# Substitutions in a minibinder against an AhpD family alkylhydroperoxidase

The target was an AhpD family alkylhydroperoxidase from Actinomycetes.

Target sequence: MARIPLDSPRGPLARTIEWAVRRRFGGHLDPVRAAGHHRGVLITGSFFELGVGRWRRLTPSIQLLAVMATAVRLGCDWCVDFGSWSARGKGVPPEKIAAVPRWRDSDHFDDTERLVLAYAEAMTDTPVTVTDEMVAGLRRVFTDAQLVELTTLIAVENMRARTNHALGITSQGFDAACALPASPPSER

Starting binder sequence: SRMKRILKRILEELLRIVQNAPDPDEEPIEILRELIRLSDDPDSDADELAAMTIIIIEFYIFG

A model of the two together, with the target as the first chain:
């Protein structure tokens, strides 16, 4: 159960943002409703997420794996639900997403994907366990721009997942709903 | 303010576009009417009004 109210938004700012969210994703997002209690978080968070949605140096599959590994490690059920729904819109096989929690024991991931999954976990560890060797490995596969995007996206998911978990935001059933949009959640 | 006058003109043109679409969507029409009303309200926040205008442009025009 959420630790703050998640009622329908009041006021024109929150209503406008929820309209945009419903147009994009087919329904409201509880994290956006939570942010709606704070004007600054709602405004700056909305524009930041629009920017994140336009990042395209990495493939959607790599982006999703980075996000999902982070979400699983932090126990953000909302993030896992939304991410699984997003995977279908991006053409990522469901069995690949289902393998993320035990990716070390799975044969669904190539060497590059394994580097991404390990990196997401290392960045999420407390204290952080990222090493020079790990980053050197990533730099053999990714350009500097790609590495910046990867690193920043994992940090963004840390922020999302920790906020959602702390506020008691849980699954909304995006992955189960028939009415979800087919389009990827990126802000094209 | 000067900002609100500029935004009002943009919002009025957006409303015309949305209303004249082949299958007009009532929800953005309602939002745009409220934003136009707020553009005339001296107590409204011009930065919020600008943010809402940009969001509508992004999602309606370019989405």
């Amino acid at each position: 159960m959420a630790r703050i109210p998640l009622d329908s938004p009041r006021g024109p700012l929150a209503r406008t943002i929820e309209w945009a969210v419903r147009r994009r994703f087919g329904g409201h997002l509880d994290p956006v409703r939570a942010a709606g209690h704070h004007r600054g978080v709602l405004i700056t968070g909305s524009f930041f997420e629009l920017g994140v949605g336009r990042w395209r140096r990495l493939t959607p599959s790599i982006q999703l794996l980075a996000v999902m590994a982070t979400a699983v490690r932090l126990g953000c059920d909302w993030c896992v639900d939304f991410g699984s729904w997003s995977a279908r819109g991006k053409g990522v096989p469901p069995e690949k997403i289902a393998a993320v929690p035990r990716w070390r024991d799975s044969d669904h991931f190539d060497d590059t994907e394994r580097l991404v999954l390990a990196y997401a976990e290392a960045m999420t560890d407390t204290p952080v366990t990222v090493t020079d060797e790990m980053v050197a490995g990533l730099r053999r596969v990714f350009t500097d721009a790609q590495l910046v995007e990867l690193t920043t996206l994992i940090a963004v998911e840390n922020m999302r997942a920790r906020t959602n978990h702390a506020l008691g935001i849980t699954s909304q059933g995006f992955d189960a709903a028939c009415a979800l949009p087919a389009s990827p959640p990126s802000e094209r | 303010s000067r900002m609100k006058r500029i935004l009002k003109r943009i919002l009025e043109e957006l409303l015309r576009i949305v209303q004249n679409a082949p299958d007009p969507d009532e929800e953005p029409i309602e939002i745009l009417r409220e934003l136009i009303r707020l553009s005339d309200d001296p107590d409204s926040d011009a930065d919020e009004l600008a943010a809402m205008t940009i969001i509508i442009i992004e999602f309606y025009i370019f989405g």

All structures and outcomes described here are computed predictions, and none was measured experimentally.

## Binder helices 2 and 3 and the loop between them

The first candidate carried E58S, which replaced an acidic residue in the binder's helix 3 with a small polar one. The starting design could not be placed reliably on the target, so Glu58 had no assignable contacts. In silico, the substitution left affinity essentially unchanged. The candidate also lacked a reliable binding mode, and the starting sequence remained the best design so far.

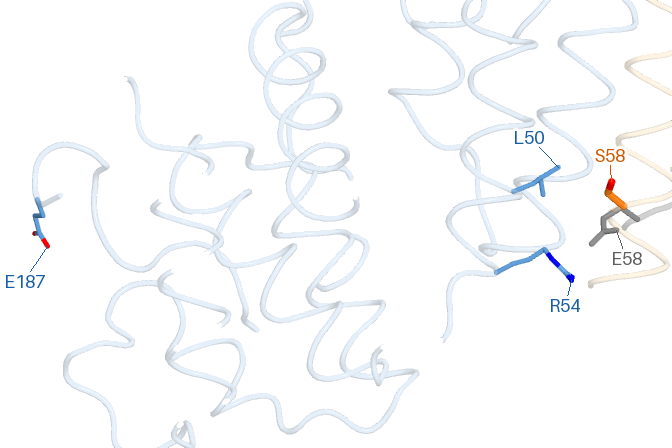
E58S near the target's Leu50, Arg54 and Glu187, with the old side chain in gray, the new one in orange and target residues in blue. Throughout, dashed lines are the polar contacts of just the one model drawn; the text follows the consensus of the predictions, so the two can differ.

I56N exchanged a branched hydrophobic side chain in helix 3, again without known partners, for a polar amide. Predicted binding was worse than that of the best design so far. No dependable placement emerged. Asparagine offers less nonpolar surface than isoleucine and is less suited to a helix, and either property may have contributed.

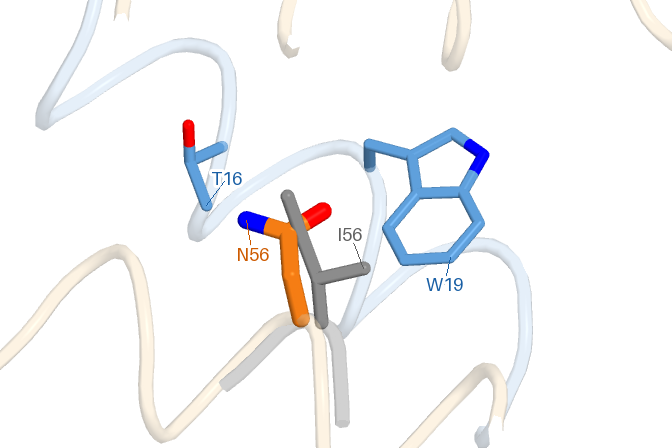
I56N shown with the target's Thr16 and Trp19.

E48H put an imidazole ring in place of another helix 3 carboxylate whose contacts were undefined. The predicted result was poorer binding. With the position of the binder still uncertain, the decline could not be traced to a particular interaction, although the substitution did remove a negative charge.

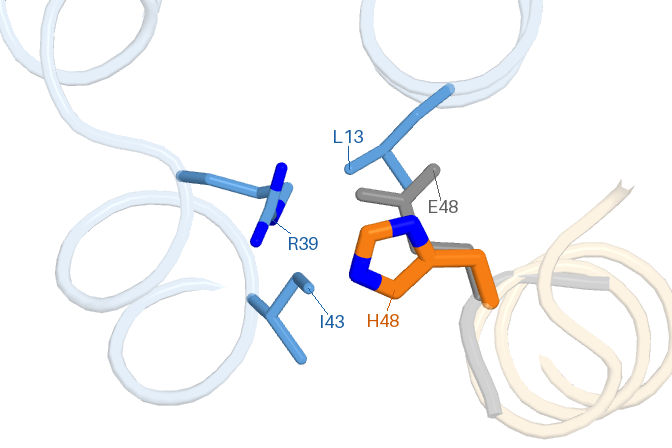
E48H shown with the target's Leu13, Arg39 and Ile43.

M52W replaced a flexible methionine in helix 3, also without assignable contacts, with a large, rigid indole. Modelled binding after the substitution was weaker. The complex remained poorly defined, so difficulty in accommodating the ring was only a possible explanation.

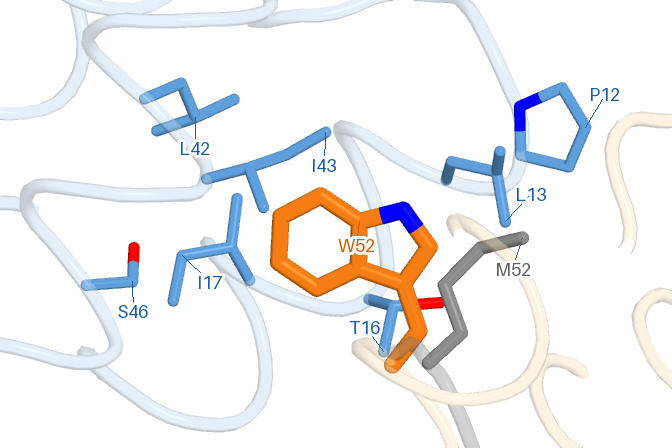
M52W among target residues including Pro12, Leu13, Thr16 and Ile43.

L35Y introduced an aromatic ring and a hydroxyl group into the binder's helix 2, where Leu35 had no established target partner. The calculations indicated lower affinity for the target. The candidate did not settle into a credible binding mode, and no contacts were available to account for the loss.

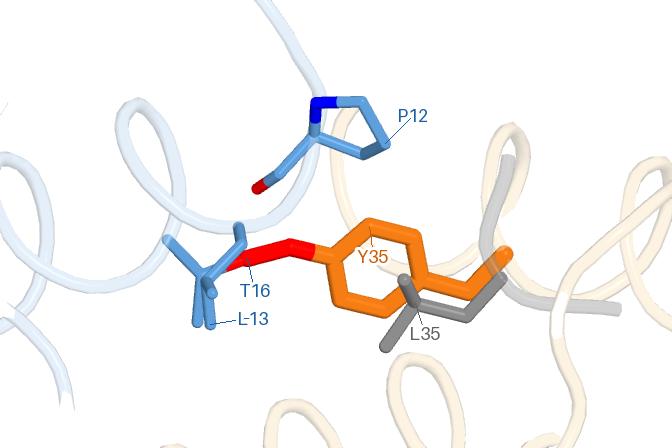
L35Y shown with the target's Pro12, Leu13 and Thr16.

E27T shortened and neutralized a glutamate at the start of helix 2, whose partners were likewise unknown. Computed binding was on par with that of the best design so far. Placement stayed ambiguous, and the substitution was not retained.

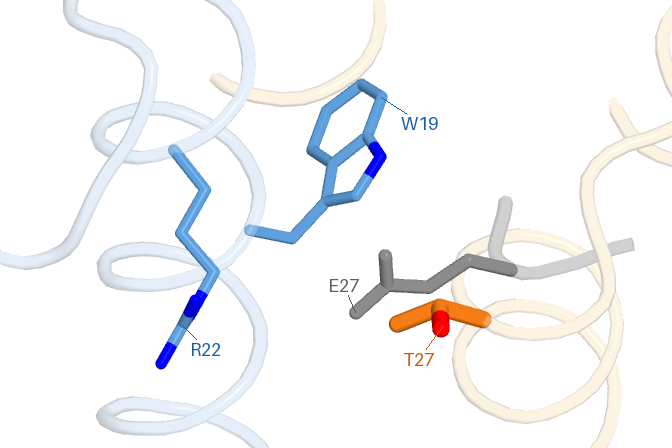
E27T beside the target's Trp19 and Arg22.

S44A removed a hydroxyl group from the loop between helices 2 and 3, at a serine with no defined contacts. Overall, predicted binding was unaffected. This small change brought no clearer orientation on the target and was set aside.

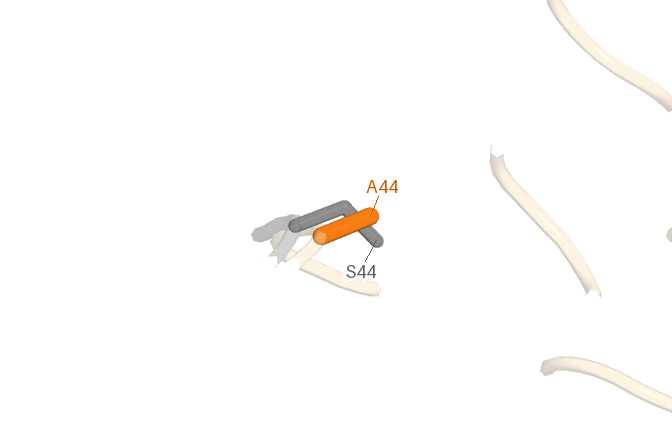
S44A, with no target residue close enough to be drawn.

E27R returned to the binder's Glu27, still without assignable partners, and reversed its charge. Binding after the substitution was predicted to be weaker, and the complex again could not be modelled with confidence. Since threonine had been tolerated here, the added positive charge or length of arginine seemed a likelier cause than the loss of the carboxylate.

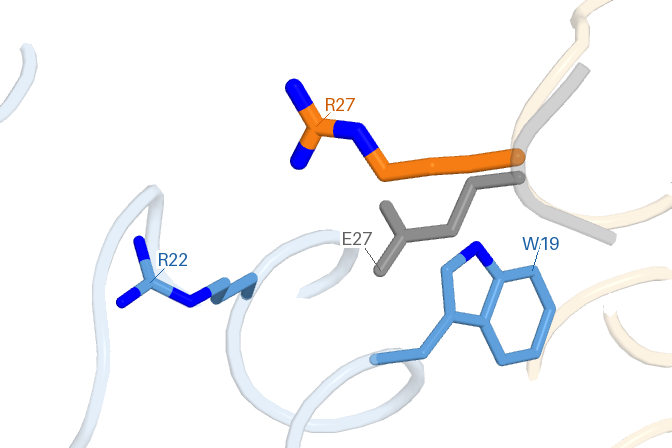
E27R beside the target's Trp19 and Arg22.

A51L enlarged the methyl side chain of Ala51 in helix 3, which had no defined contacts in the starting design. In silico, the substitution raised affinity for the target by a large margin. The binder now adopted a confident pose, with Leu51 resting against the target's Leu13, Ile43, Ser46 and Phe47. These residues formed a largely hydrophobic patch that leucine could probably fill and alanine could not, giving the helix an anchor. The A51L candidate became the best design so far.

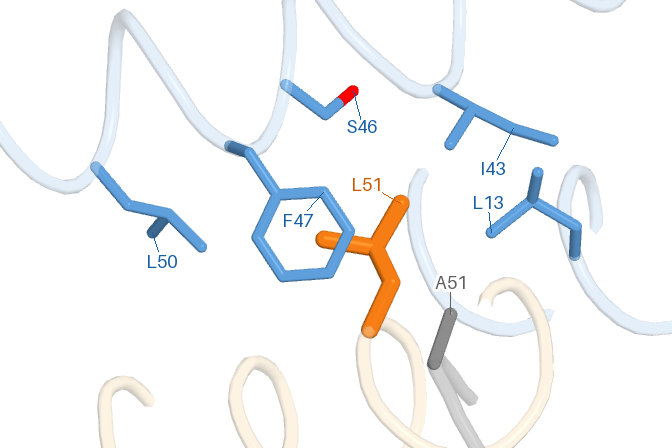
A51L among the target's Leu13, Ile43, Ser46, Phe47 and Leu50.

## The surface around the target's Trp19

F59Y added a hydroxyl group to the binder's Phe59. This helix 3 residue lay against the target's Trp19, Ala20 and Arg24 and made a backbone hydrogen bond with Arg23. Predicted binding was worse than that of the best design so far. Tyr59 kept the same interactions, so the contacts did not explain the decline. One possibility was that the hydroxyl lost access to water without gaining a partner. Phenylalanine was kept.

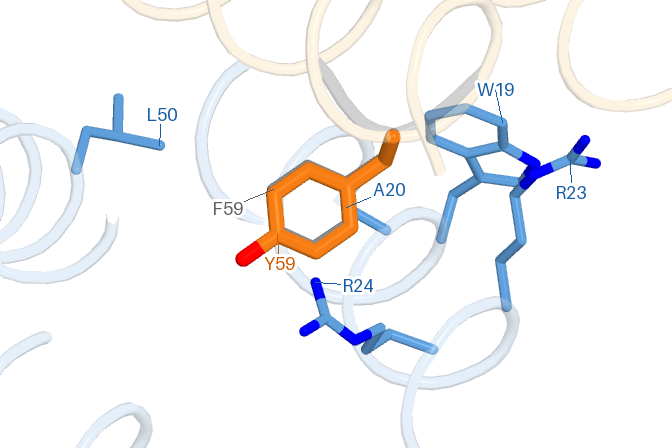
F59Y shown with the target's Trp19, Ala20, Arg23, Arg24 and Leu50.

P28L replaced a proline near the start of the binder's helix 2 that touched the target's Trp19. The predicted result was improved binding. Leu28 also lay against Trp19, and the binder's nearby Asp25 gained a hydrogen bond to that tryptophan. Leucine may have covered the indole more effectively, or removing the proline ring may have let the preceding loop move into hydrogen-bonding position. The best design so far now carried both A51L and P28L.

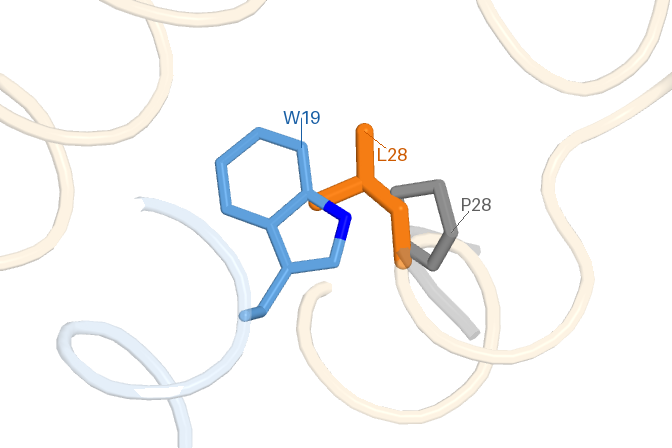
P28L next to the target's Trp19.

Y60Q exchanged an aromatic ring in helix 3, which packed against the target's Trp19 and Arg23, for a flexible amide. Modelled binding after the substitution was much weaker. Gln60 only grazed those residues, and losses extended to the far end of the interface. The binder's Asp45 lost its salt bridge with the target's Arg39, its Glu48 lost contact with Leu13, and its Leu51 no longer reached Ser46. The broad tyrosine ring, well suited to lying against tryptophan and arginine, therefore appeared to help seat the whole helix, and it was kept.

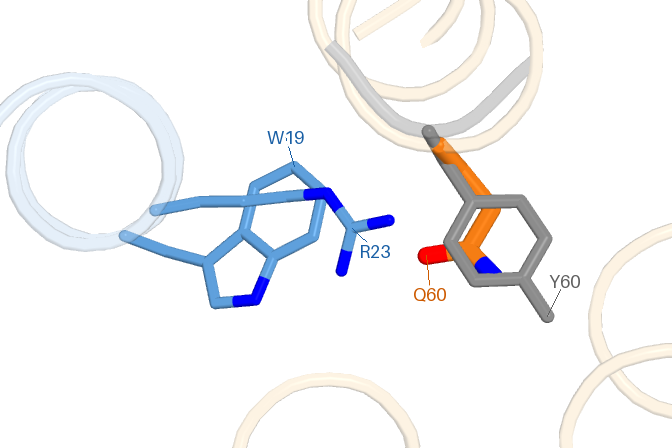
Y60Q beside the target's Trp19 and Arg23.

## Helix and loop contacts across the interface

I54R placed a long, positively charged side chain in helix 3, where the binder's Ile54 touched the target's Phe47. The calculations indicated little change in affinity. The new arginine still contacted Phe47 but approached the like charge of the target's own Arg54. The binder's Phe59 gained contact with the target's Leu50, while its Leu51 lost contact with Ser46. The aliphatic part of arginine may have stood in for isoleucine, with the other changes roughly cancelling. The substitution was not adopted.

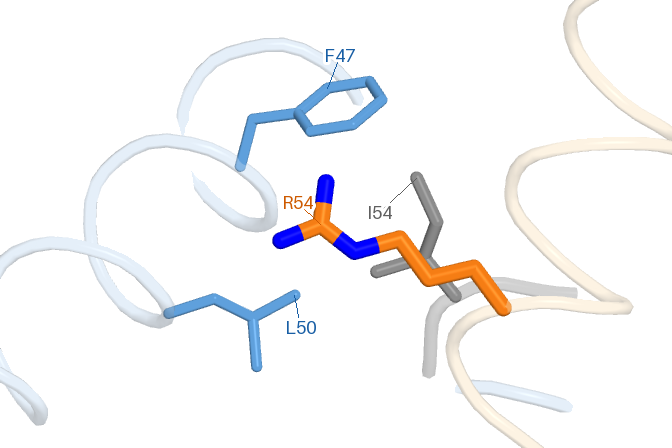
I54R shown with the target's Phe47 and Leu50.

L38I moved the branch point of the binder's Leu38, a helix 2 residue resting on the target's Pro12. Computed binding matched that of the best design so far. Ile38 made the same contact, which suggested that either aliphatic shape could cover the proline ring. Leucine stayed in the design.

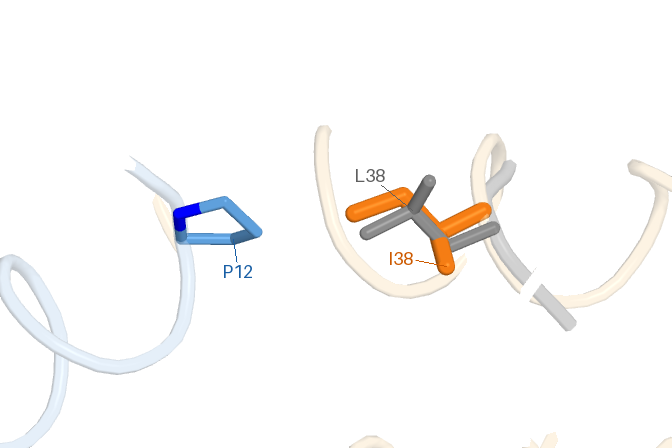
L38I next to the target's Pro12.

G63A added a methyl group to the binder's C-terminal glycine, which only brushed the target's Arg24. On balance, predicted binding was unaffected. Ala63 had no persistent contact with the target, consistent with a chain end that contributed little, and glycine was retained.

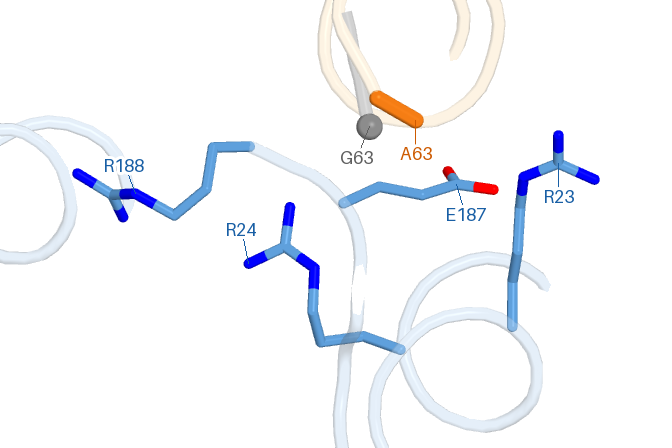
G63A shown with the target's Arg23, Arg24, Glu187 and Arg188.

I55L substituted an isomer for the binder's Ile55, which lay in helix 3 against the target's Thr16 and Ile17. Binding after the substitution was predicted to be about the same. Leu55 preserved those contacts and also reached the target's Leu50, as did the binder's Phe59. The added contacts brought no evident benefit, perhaps because isoleucine already covered this surface adequately, and the change was not carried forward.

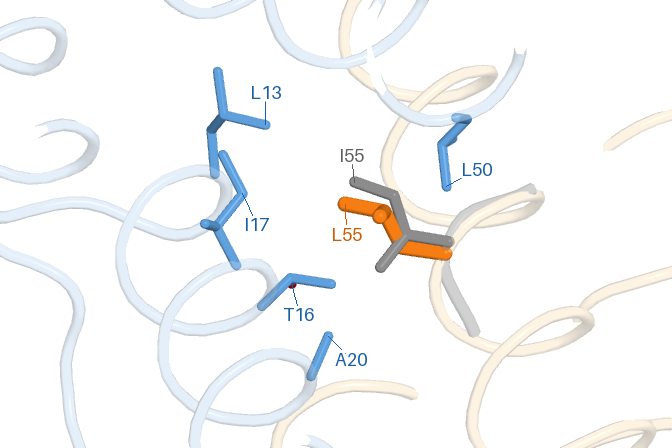
I55L among the target's Leu13, Thr16, Ile17, Ala20 and Leu50.

L51R introduced a positive charge at the binder's Leu51, which sat against the target's Leu13, Ile43, Ser46 and Phe47. In silico, the substitution sharply lowered affinity for the target. The binder took up a different pose, in which Arg51 formed a salt bridge with the target's Glu18, touched Val32 and lay close to the like charge of Arg10. Burying a guanidinium group in the original hydrophobic patch was probably too costly. Together with the alanine result, this suggested that the position needed both bulk and nonpolar character. Leucine was kept.

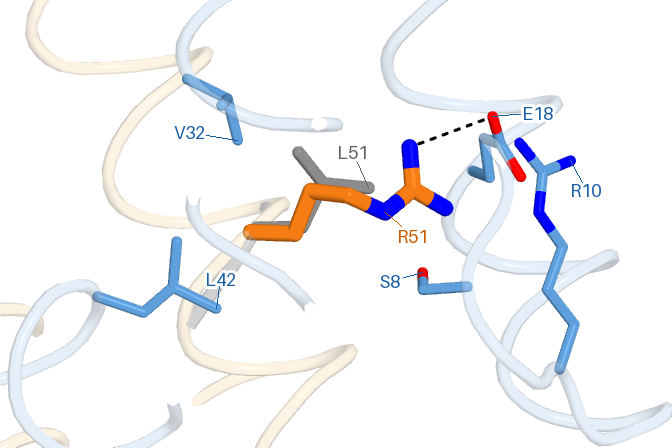
L51R, with the old binder laid onto the new pose, near the target's Ser8, Arg10, Glu18, Val32 and Leu42.

D45A removed the carboxylate from the binder's Asp45, a loop residue that lay against the target's Arg39 and formed a salt bridge with it. Predicted binding was on par with that of the best design so far. Ala45 made no lasting target contact. The ion pair may have been worth little because it was exposed to water, or because the binder's Glu48 also paired with Arg39. The substitution was not retained.

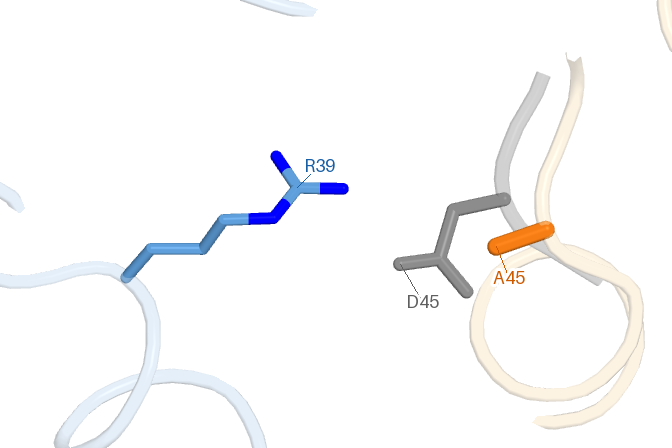
D45A beside the target's Arg39.

## The complete interface

The best design overall carried P28L and A51L. It had a confidently modelled interface and was predicted to bind far better than the starting design.

Final binder sequence: SRMKRILKRILEELLRIVQNAPDPDEELIEILRELIRLSDDPDSDADELALMTIIIIEFYIFG

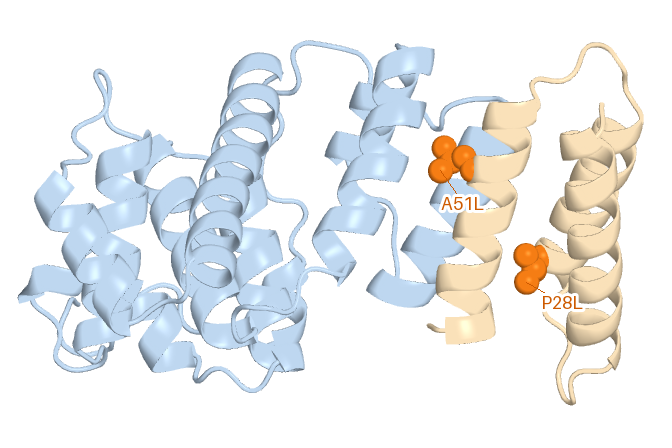
The final complex, with the target in pale blue, the binder in pale orange and the Leu28 and Leu51 side chains as orange spheres.

The predictions favored a hydrophobic anchor at binder position 51, facing the target's Leu13, Ile43, Ser46 and Phe47. Leucine served far better there than alanine or arginine. They also favored close coverage of the target's Trp19 region, with leucine at binder position 28, phenylalanine at 59 and tyrosine at 60. A hydroxyl on the ring at 59 was disfavored, and glutamine at 60 strongly so.

Between these sites, the binder's Ile31, Leu38, Met52, Ile55 and Ile56 covered the target helix from Pro12 to Trp19. The models accepted either leucine or isoleucine at 38 and 55, and tolerated arginine at 54, against the target's Phe47. Tryptophan at 52, asparagine at 56 and tyrosine at 35 were disfavored, although they were tried only before a reliable pose existed.

Acidic binder residues met the target's arginines: Asp25 paired with Arg23, Glu27 with Arg22, Glu30 with Arg15, Asp45 and Glu48 with Arg39, and Glu58 with Arg54. This arrangement may explain why arginine at 27 and histidine at 48 fared poorly. Not every charge appeared necessary, since Asp45 was dispensable and neutral replacements at 27 and 58 made little difference in the starting design. Overall, the predictions favored well-fitted aliphatic and aromatic side chains at binder positions 28, 51, 59 and 60, bordered by acidic or neutral residues, with no positive charge at position 27 or in the hydrophobic anchor at 51.